# Reading a nanobody interface with a VapC toxin, substitution by substitution

The starting design is a 120-residue nanobody (VHH) modelled against a type II toxin-antitoxin system VapC family toxin from an unclassified Anabaena. All structures and outcomes here are computational predictions, and none has been measured experimentally.

Target sequence: MKSEIIIDTSPLVAFIDKSDNFHEWTVEKWKNSRPPLFTCEAVIAESGFLLQNVHGGESAILSLLEAEVIKIPFNLSEEVTVIKQLMQQYQFPCL

Starting nanobody: EVQLVESGGGLVQAGGSLRLSCAASGFTLDDDFVYWYRQAPGKEREWVAAIYPDGITDYADSVKGRFTISRDNSKNTVYLQMNSLKPEDTAVYYCNVLDIYSDDGPKFYWGQGTQVTVSS

A model of the two together, with the target as the first chain:
């Protein structure tokens, strides 16, 4: 079973927004994170909302998805562990 | 105009070496996250290696110890040195650059890919 790395709204926003108080800490943690980092539509939507006033912020989210640095699991049967962890850890629906 | 151009691919015998290059124009690589990916026919794209803004590197388990990613800021180029190549390394190799420190906001770039073929 593969080890999957999950990214939440806070680290995603902090990574993209270099003025965020946790930006440097988040970049350091990112260096320990093997791509792809798994996430879900709810996190993407929330991150987009929080980044709407950050220059280039929304387009950066889309670019990370396009490059598959971050990924929304599509195959439910193979991604159930990741999806369950997202639903439990972050307490919102990812499906 | 911003471009990434991969080069250095080719045909090599098992146990051989190749050095791939990913040359950037129109922006500076020195503050970027750079990734190498590969995709073999009929398979999903897989991450191979990364080099981060302060020079820290990381590798997929399947290539660790054989592949080395490096950056030459004077040439605005990232390299992937591939040693002890195996037939399983046969794929199109892509570089991918995330420039989160750009003055115009975060930017993201792909190259067109370069073919690596390892014969047994």
């Amino acid at each position: 079973m593969k080890s999957e790395i999950i990214i939440d709204t806070s680290p995603l926003v902090a990574f993209i927004d270099k003025s965020d108080n946790f930006h440097e800490w988040t970049v350091e943690k990112w260096k320990n994170s093997r791509p792809p980092l798994f996430t879900c539509e709810a996190v993407i939507a929330e991150s987009g909302f929080l980044l709407q006033n950050v220059h280039g912020g929304e387009s950066a989210i889309l670019s990370l998805l396009e490059a598959e640095v971050i990924k929304i699991p599509f195959n439910l049967s193979e991604e159930v562990t990741v999806i369950k962890q997202l639903m439990q850890q972050y307490q919102f629906p990812c499906l | 105009e911003v471009q990434l151009v991969e080069s250095g691919g080719g045909l090599v015998q098992a146990g051989g070496s190749l050095r791939l290059s990913c040359a950037a124009s129109g922006f500076t690589l020195d503050d970027d996250f750079v990734y190498w990916y590969r995709q073999a026919p009929g398979k999903e794209r897989e991450w191979v290696a990364a080099i981060y803004p302060d020079g820290i590197t990381d590798y997929a388990d399947s290539v660790k110890g054989r592949f080395t990613i490096s950056r030459d800021n004077s040439k605005n180029t990232v390299y992937l040195q591939m040693n002890s190549l195996k037939p399983e390394d046969t794929a199109v190799y892509y570089c991918n650059v995330l420039d989160i420190y750009s003055d115009d906001g975060p930017k993201f770039y792909w190259g067109q890919g370069t073919q690596v073929t390892v014969s047994s």

Numbering runs sequentially along each chain, without antibody-specific conventions.

In the nanobody's CDR1, F33 lies against target F15, V27 and W30, while Y35 hydrogen-bonds to target W30 and rests on P35 and V69. In CDR2, Y52 and D54 meet target K31. CDR3 places L98 and I100 on target F15, Y101 by K18 and H23, P106 on G56 and A60, and F108 on S63. From the framework, W47 covers target R34 and P35, and W110 touches A67.

Every substitution is in the nanobody, and each mutant is built from and compared with the best design so far.

## 1. I100V/F108W

I100V/F108W ranks far lower than the starting design. In CDR3, I100 normally touches target F15 and F108 touches target S63, but the mutant has no reliable binding pose. Valine may offer too little surface, or tryptophan may be too bulky. With both changed at once, neither can be singled out.

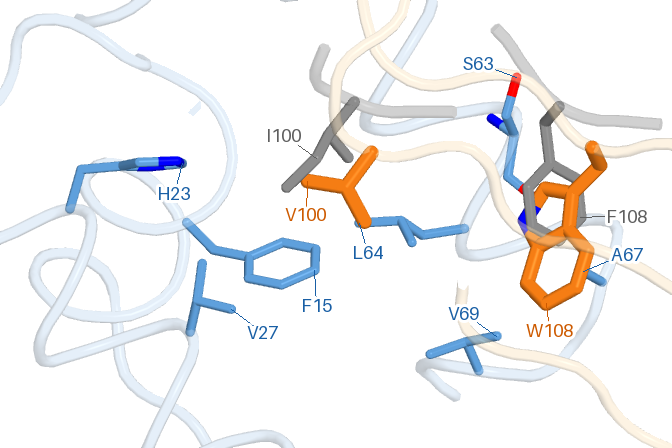
I100V/F108W near target F15, S63 and L64, with old side chains in gray, new ones in orange and target residues in blue. In every panel, a dashed line is a polar contact in that particular model; the text counts only contacts that most of the models share.

## 2. F33V/I100W

F33V/I100W is predicted to weaken binding greatly. Both original residues lean on target F15, and F33 also covers target V27 and W30. Removing one ring and adding a larger one elsewhere plausibly spoils the fit to this hydrophobic patch, though the model cannot place the mutant well enough to show how.

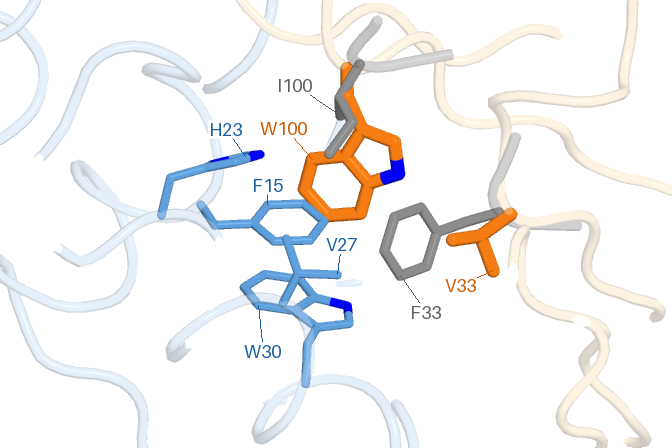
F33V/I100W laid onto the earlier design's pose, beside target F15, V27 and W30.

## 3. L98I

With L98I, the ranking is essentially unchanged. Leucine in this CDR3 position sits against target F15 and L64, whereas isoleucine only grazes L64 and V69. Elsewhere, nanobody R45 gains a hydrogen bond to the backbone of target E66, and the backbone of nanobody Y59 gains one to target R34. These may offset the looser packing. L98 stays.

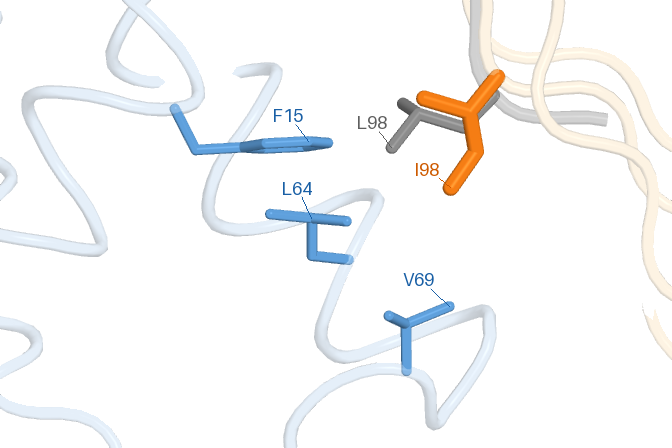
L98I with target F15, L64 and V69.

## 4. Y35V

Y35V ranks lower, and its pose is uncertain. The CDR1 tyrosine supplies a ring against target P35 and V69 and a hydrogen bond to target W30. Valine is much shorter and has no polar tip, so it probably cannot fill that role. This single substitution points directly to the value of Y35.

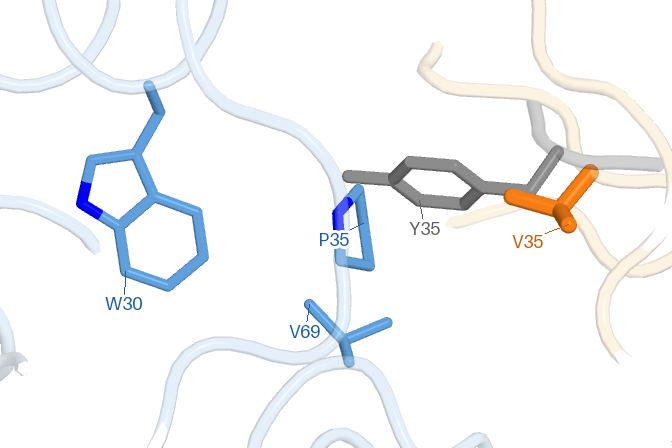
Y35V with target W30, P35 and V69.

## 5. F33G/D54W

A large drop in predicted binding follows F33G/D54W. Glycine removes the side chain covering target F15, V27 and W30. Tryptophan removes the CDR2 salt bridge to target K31, along with a potentially repulsive approach to target E28. No dependable pose emerges, and either substitution could be responsible.

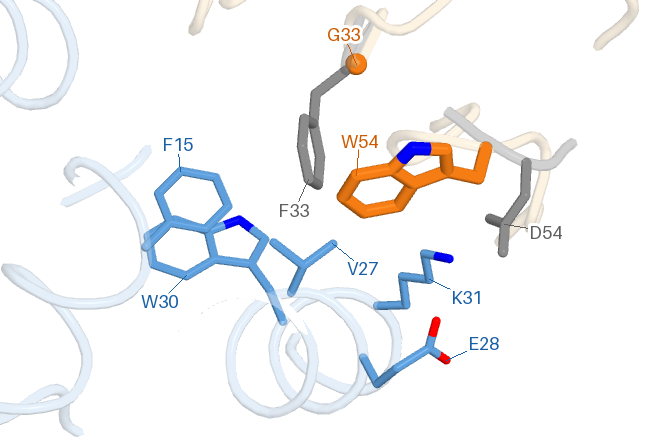
F33G/D54W laid onto the earlier design's pose, near target F15, E28, W30 and K31.

## 6. F33Y/I100T

F33Y/I100T also ranks far lower, with no convincing placement on the target. Each substitution brings a hydroxyl to a position that contacts target F15. Burying polar groups without hydrogen-bond partners is costly, which offers a possible explanation. Still, this pair cannot tell us how tyrosine alone would fare.

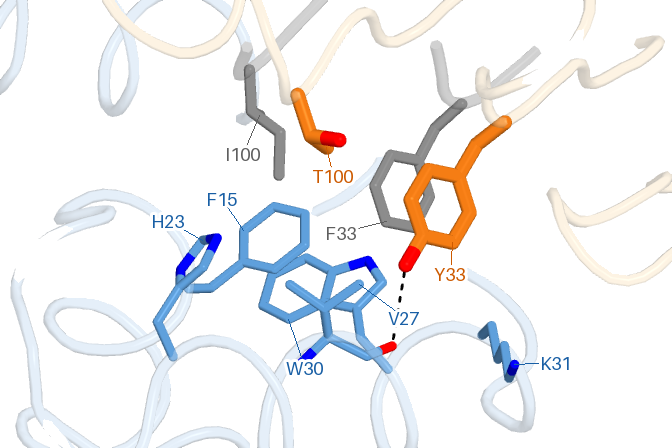
F33Y/I100T beside target F15, V27 and W30.

## 7. Y101W

Y101W leaves predicted binding about where it was. The CDR3 tyrosine touches target K18 and H23 and hydrogen-bonds to H23. Tryptophan keeps that packing, extends it to target F15 and V27, and hydrogen-bonds to the F15 backbone instead. Nanobody R45 now touches target E68, but Y35 loses its bond to target W30. The larger ring fits without a net benefit and is not kept.

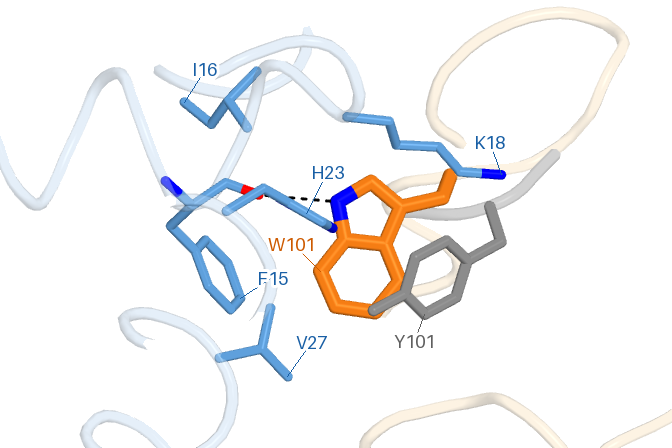
Y101W among target F15, K18, H23 and V27.

## 8. D54Y/Y101E

D54Y/Y101E ranks level with the starting design. Y54 still lies against target K31, giving up both the salt bridge and the close approach to negatively charged E28. E101 preserves packing and hydrogen bonding with target H23, and its backbone bonds to target K18. Nanobody P53 and I56 also settle against target K31, and R45 bonds to the target E66 backbone. The exchanges seem to balance, and neither substitution is adopted.

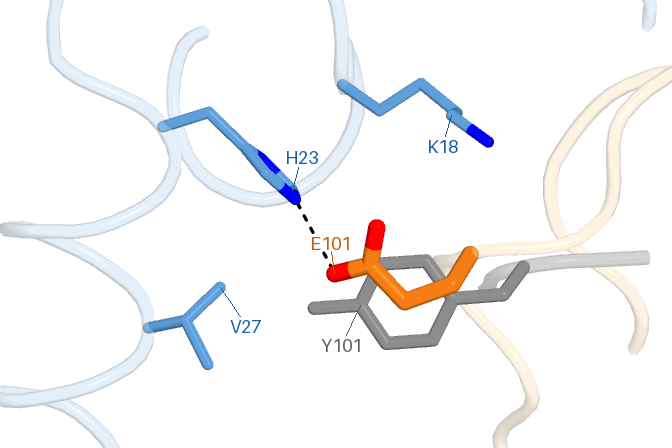
Y101E with target K18, H23 and V27.

## 9. D58N

D58N is predicted to strengthen binding. The CDR2 aspartate has no consistent contact with the target, while asparagine hydrogen-bonds to the backbone of target S33 and rests against R34. The two side chains are similar in size, but an amide can donate hydrogen bonds, which likely suits the exposed backbone of this loop. This mutant becomes the best design so far.

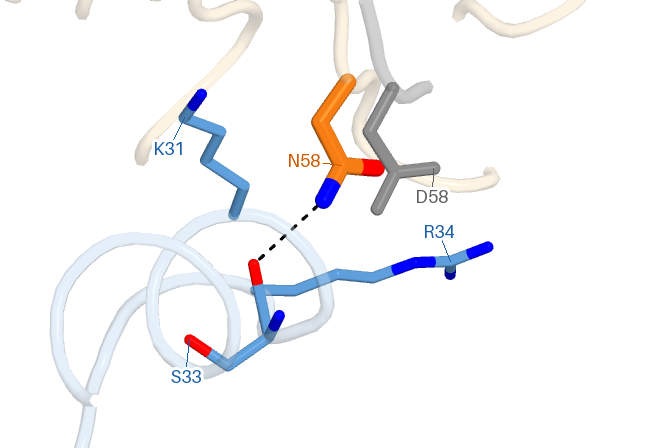
D58N beside target K31, S33 and R34.

## 10. K107R

Adding K107R makes no appreciable difference to the ranking. Neither lysine nor arginine at this CDR3 position holds a lasting contact with the target, and the charge is the same. K107 is retained.

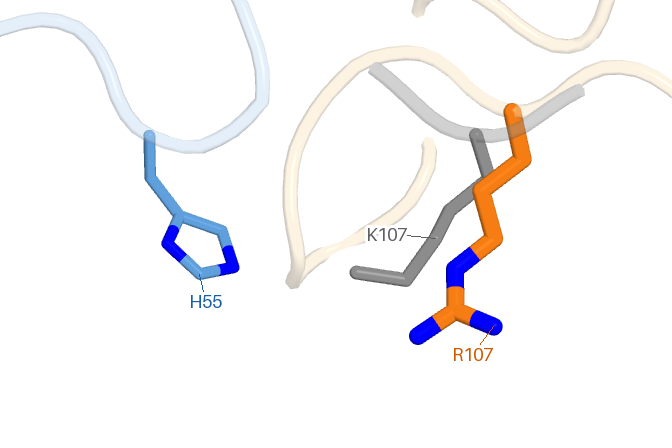
K107R with target H55.

## 11. Y52L

Y52L ranks below the D58N design. Leucine still contacts target K31, as the CDR2 tyrosine does. However, nanobody Y35 loses its hydrogen bond to target W30, while the Y59 backbone gains one to target R34. A flat aromatic ring may support the long lysine side chain better than leucine does, although the contacts do not settle the cause.

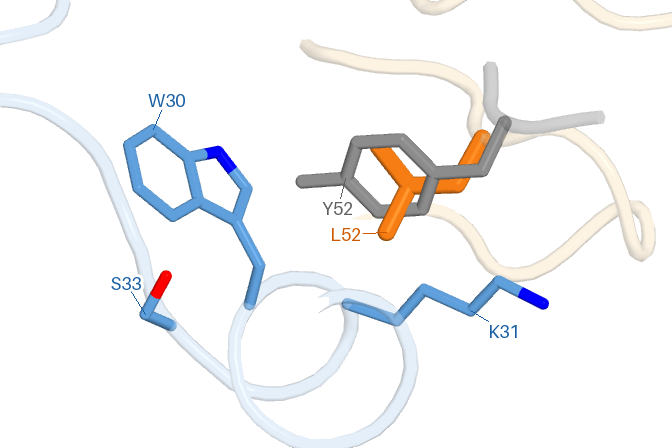
Y52L near target W30, K31 and S33.

## 12. I100L/F108S

I100L/F108S ranks far higher. Where I100 touches only target F15, leucine reaches F15, A60 and L64. F108, which by now lies on target A60, S63 and L64, gives way to a serine against S63 and E66. One reading is that removing the ring frees room for leucine on the hydrophobic face of this helix, but neither substitution is tested alone.

Nanobody Y52 and N58 also gain hydrogen bonds to the target K31 backbone, and Y37 meets target E68. The improvement comes despite F33 losing contact with target W30, Y35 losing its bond to W30, and L98 leaving target F15. Both substitutions join D58N in the best design so far.

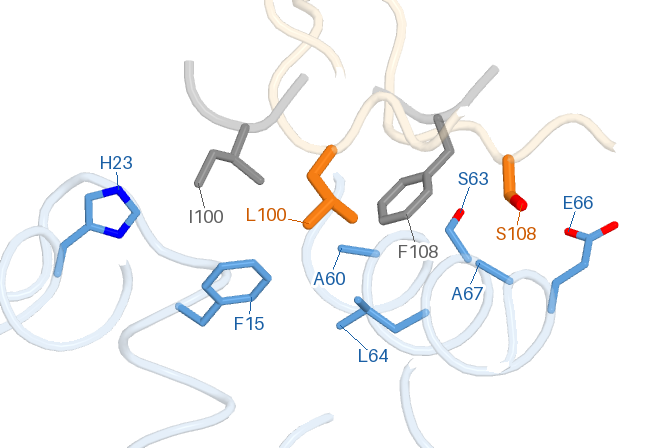
I100L/F108S against target F15, A60, S63, L64 and E66.

## 13. Y101D

Y101D is predicted to weaken binding. In the current pose, tyrosine touches target I16, K18 and H23 and hydrogen-bonds to the F15 backbone. Aspartate trades all of this for a salt bridge to K18. Other CDR3 contacts go too: L98 with target A67, L100 with target L64, and the D103 backbone bond to target H55. Since the longer glutamate is tolerated in the earlier D54Y/Y101E mutant, short reach may matter more than negative charge.

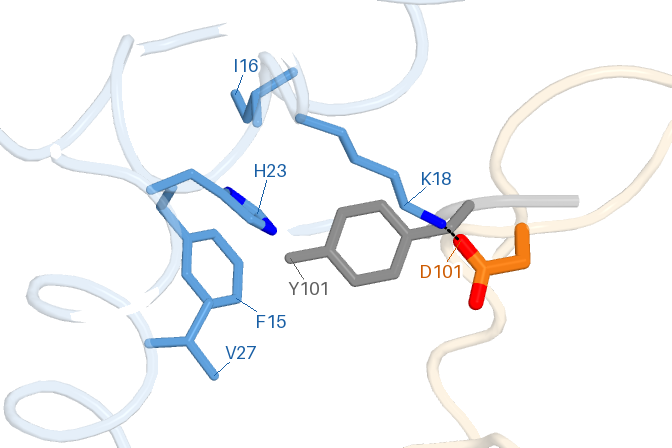
Y101D with target F15, I16, K18 and H23.

## 14. Y35N/Y101F

The ranking falls sharply with Y35N/Y101F, and the model finds no trustworthy pose. Asparagine removes the ring lying on target P35 and V69, while phenylalanine removes the hydroxyl from the tyrosine beside target K18 and H23. The earlier Y35V result makes position 35 a reasonable suspect, but Y101F may contribute.

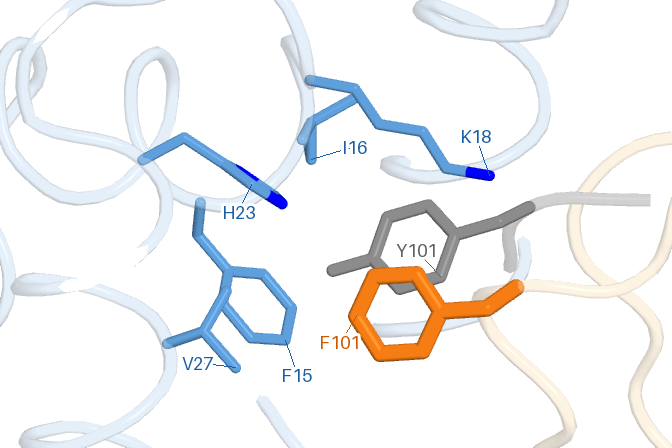
Y101F near target F15, I16, K18 and H23.

## 15. N58Y/Y101M

N58Y/Y101M ranks lower. Y58 keeps asparagine's hydrogen bonds to the backbone of target K31 and S33 and spreads across target N32 through P35. M101, by contrast, only brushes target K18, losing the tyrosine's wider contacts.

The whole pose moves. Nanobody F33 gains contact with target W30 and K31, and P53 with K31, but Y52 loses its bond to the K31 backbone, D54 stops packing there, and E44 loses a salt bridge to target K71. Extra contact at one position does not guarantee a better interface.

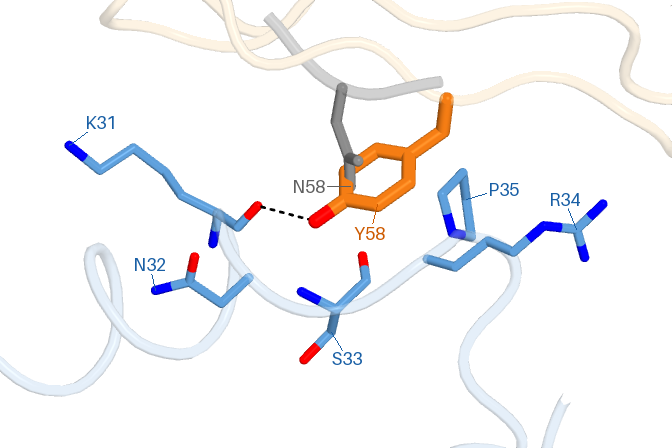
N58Y along target K31, N32, S33, R34 and P35.

## 16. Y52E

For Y52E, predicted binding is much weaker. Tyrosine here lies along target K31 and hydrogen-bonds to its backbone. Glutamate might look like a natural partner for lysine, yet the mutant has no well-defined pose. Together with Y52L, this suggests that the position needs the tyrosine's shape and bonding more than an opposite charge.

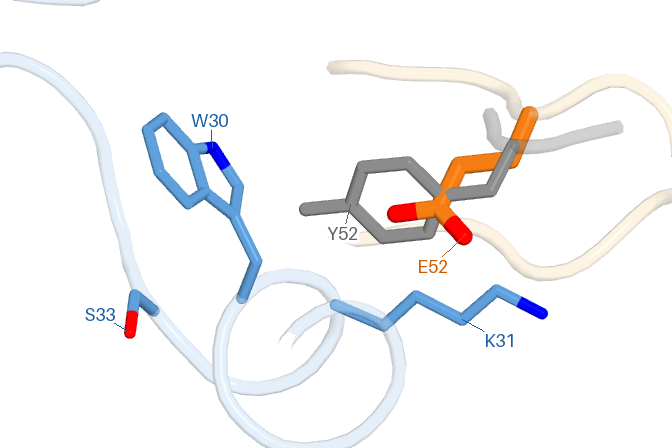
Y52E near target W30, K31 and S33.

## 17. L98R

L98R ranks far lower and cannot be placed with confidence. In the best design so far, this leucine sits against target S63 and A67. Isoleucine is tolerated in the starting design, so the likely problem is forcing a long, charged side chain against a largely nonpolar surface.

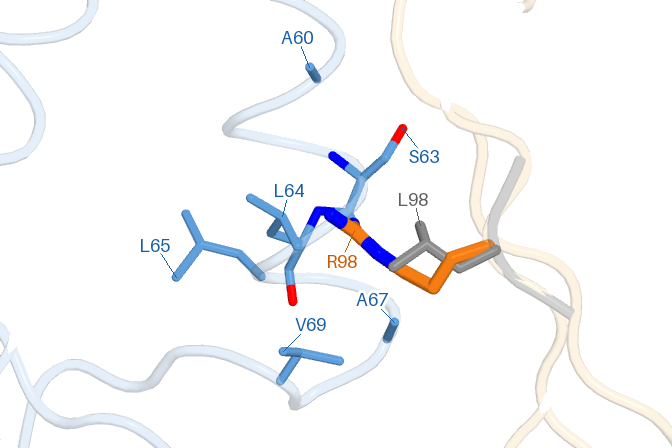
L98R laid onto the earlier design's pose, near target S63, L64, A67 and V69.

## 18. L100F/K107N

L100F/K107N lowers the ranking. Phenylalanine touches the same target residues as leucine (F15, A60 and L64), and position 107 only skims target S63 before and after. Nearby, L98 loses target A67 and Y101 loses target I16. The rigid ring may nudge CDR3 out of place, though an effect of K107N cannot be excluded.

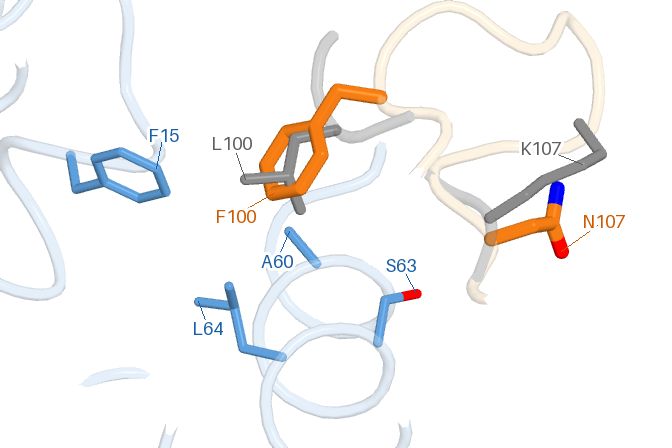
L100F/K107N with target F15, A60, S63 and L64.

## 19. P53D/P106I

P53D/P106I is predicted to strengthen binding. In CDR2, P53 has no persistent target contact, whereas aspartate forms a salt bridge to target K31. In CDR3, P106 rests on target G56, S59 and A60, while isoleucine reaches target F15, I16, A60, S63 and L64. Its backbone also hydrogen-bonds to S63, possibly helped by the amide hydrogen that proline lacks.

Nanobody Y35 regains its bond to target W30, F33 meets target K31, and L98 shifts from target S63 to L64. Y52 and N58 lose their bonds to the K31 backbone. Both substitutions make chemical sense, but their shares of the gain are unknown. Both are kept.

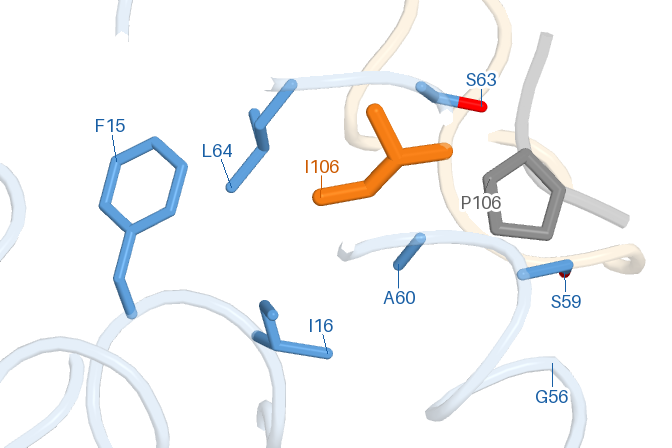
P106I among target F15, I16, A60, S63 and L64.

## The resulting design

The best design overall carries P53D/D58N/I100L/P106I/F108S. It ranks far higher than the starting design, and its interface is predicted with confidence.

Final nanobody: EVQLVESGGGLVQAGGSLRLSCAASGFTLDDDFVYWYRQAPGKEREWVAAIYDDGITNYADSVKGRFTISRDNSKNTVYLQMNSLKPEDTAVYYCNVLDLYSDDGIKSYWGQGTQVTVSS

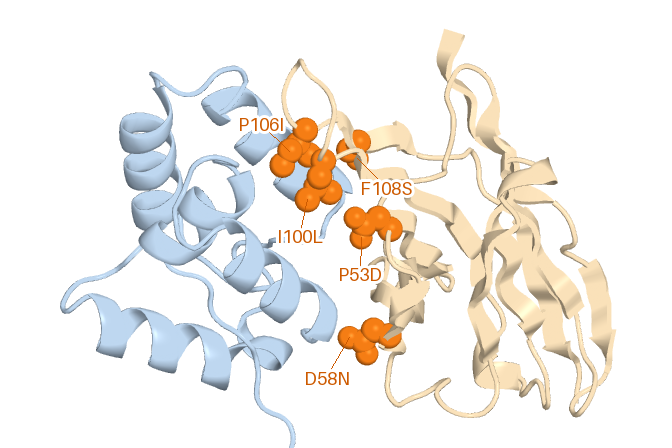
The whole final complex, with the target in pale blue, the nanobody in pale orange and side chains that differ from the start as orange spheres.

## What this target wants from a binder

The predictions favor well-fitted hydrophobic side chains over target F15, I16, A60 and L64. Nanobody L98, L100 and I106 provide them, with a small serine at 108 alongside. The support for L100, I106 and S108 comes from paired substitutions.

Around target W30, K31 and P35, the models favor keeping nanobody F33, Y35 and Y52, with single substitutions backing both tyrosines. Target K31 accepts salt bridges from D53 and D54, and the backbone of target S33 suits an amide at position 58. Position 101 is more permissive, taking tyrosine or tryptophan near target K18. The framework completes the modelled interface, with W47 on target R34 and P35, W110 on target A67 and E68, and salt bridges from E44, R45 and D61 to target K71, E68 and K2/R34 respectively.

The predictions argue against shrinking Y35, replacing Y52 with leucine or glutamate, putting arginine at 98, or shortening Y101 to aspartate. Every mutant that alters F33 also ranks far lower, though always with another substitution present. Added charge looks most useful where it supplements the packing, and risky where it replaces a side chain that already fits.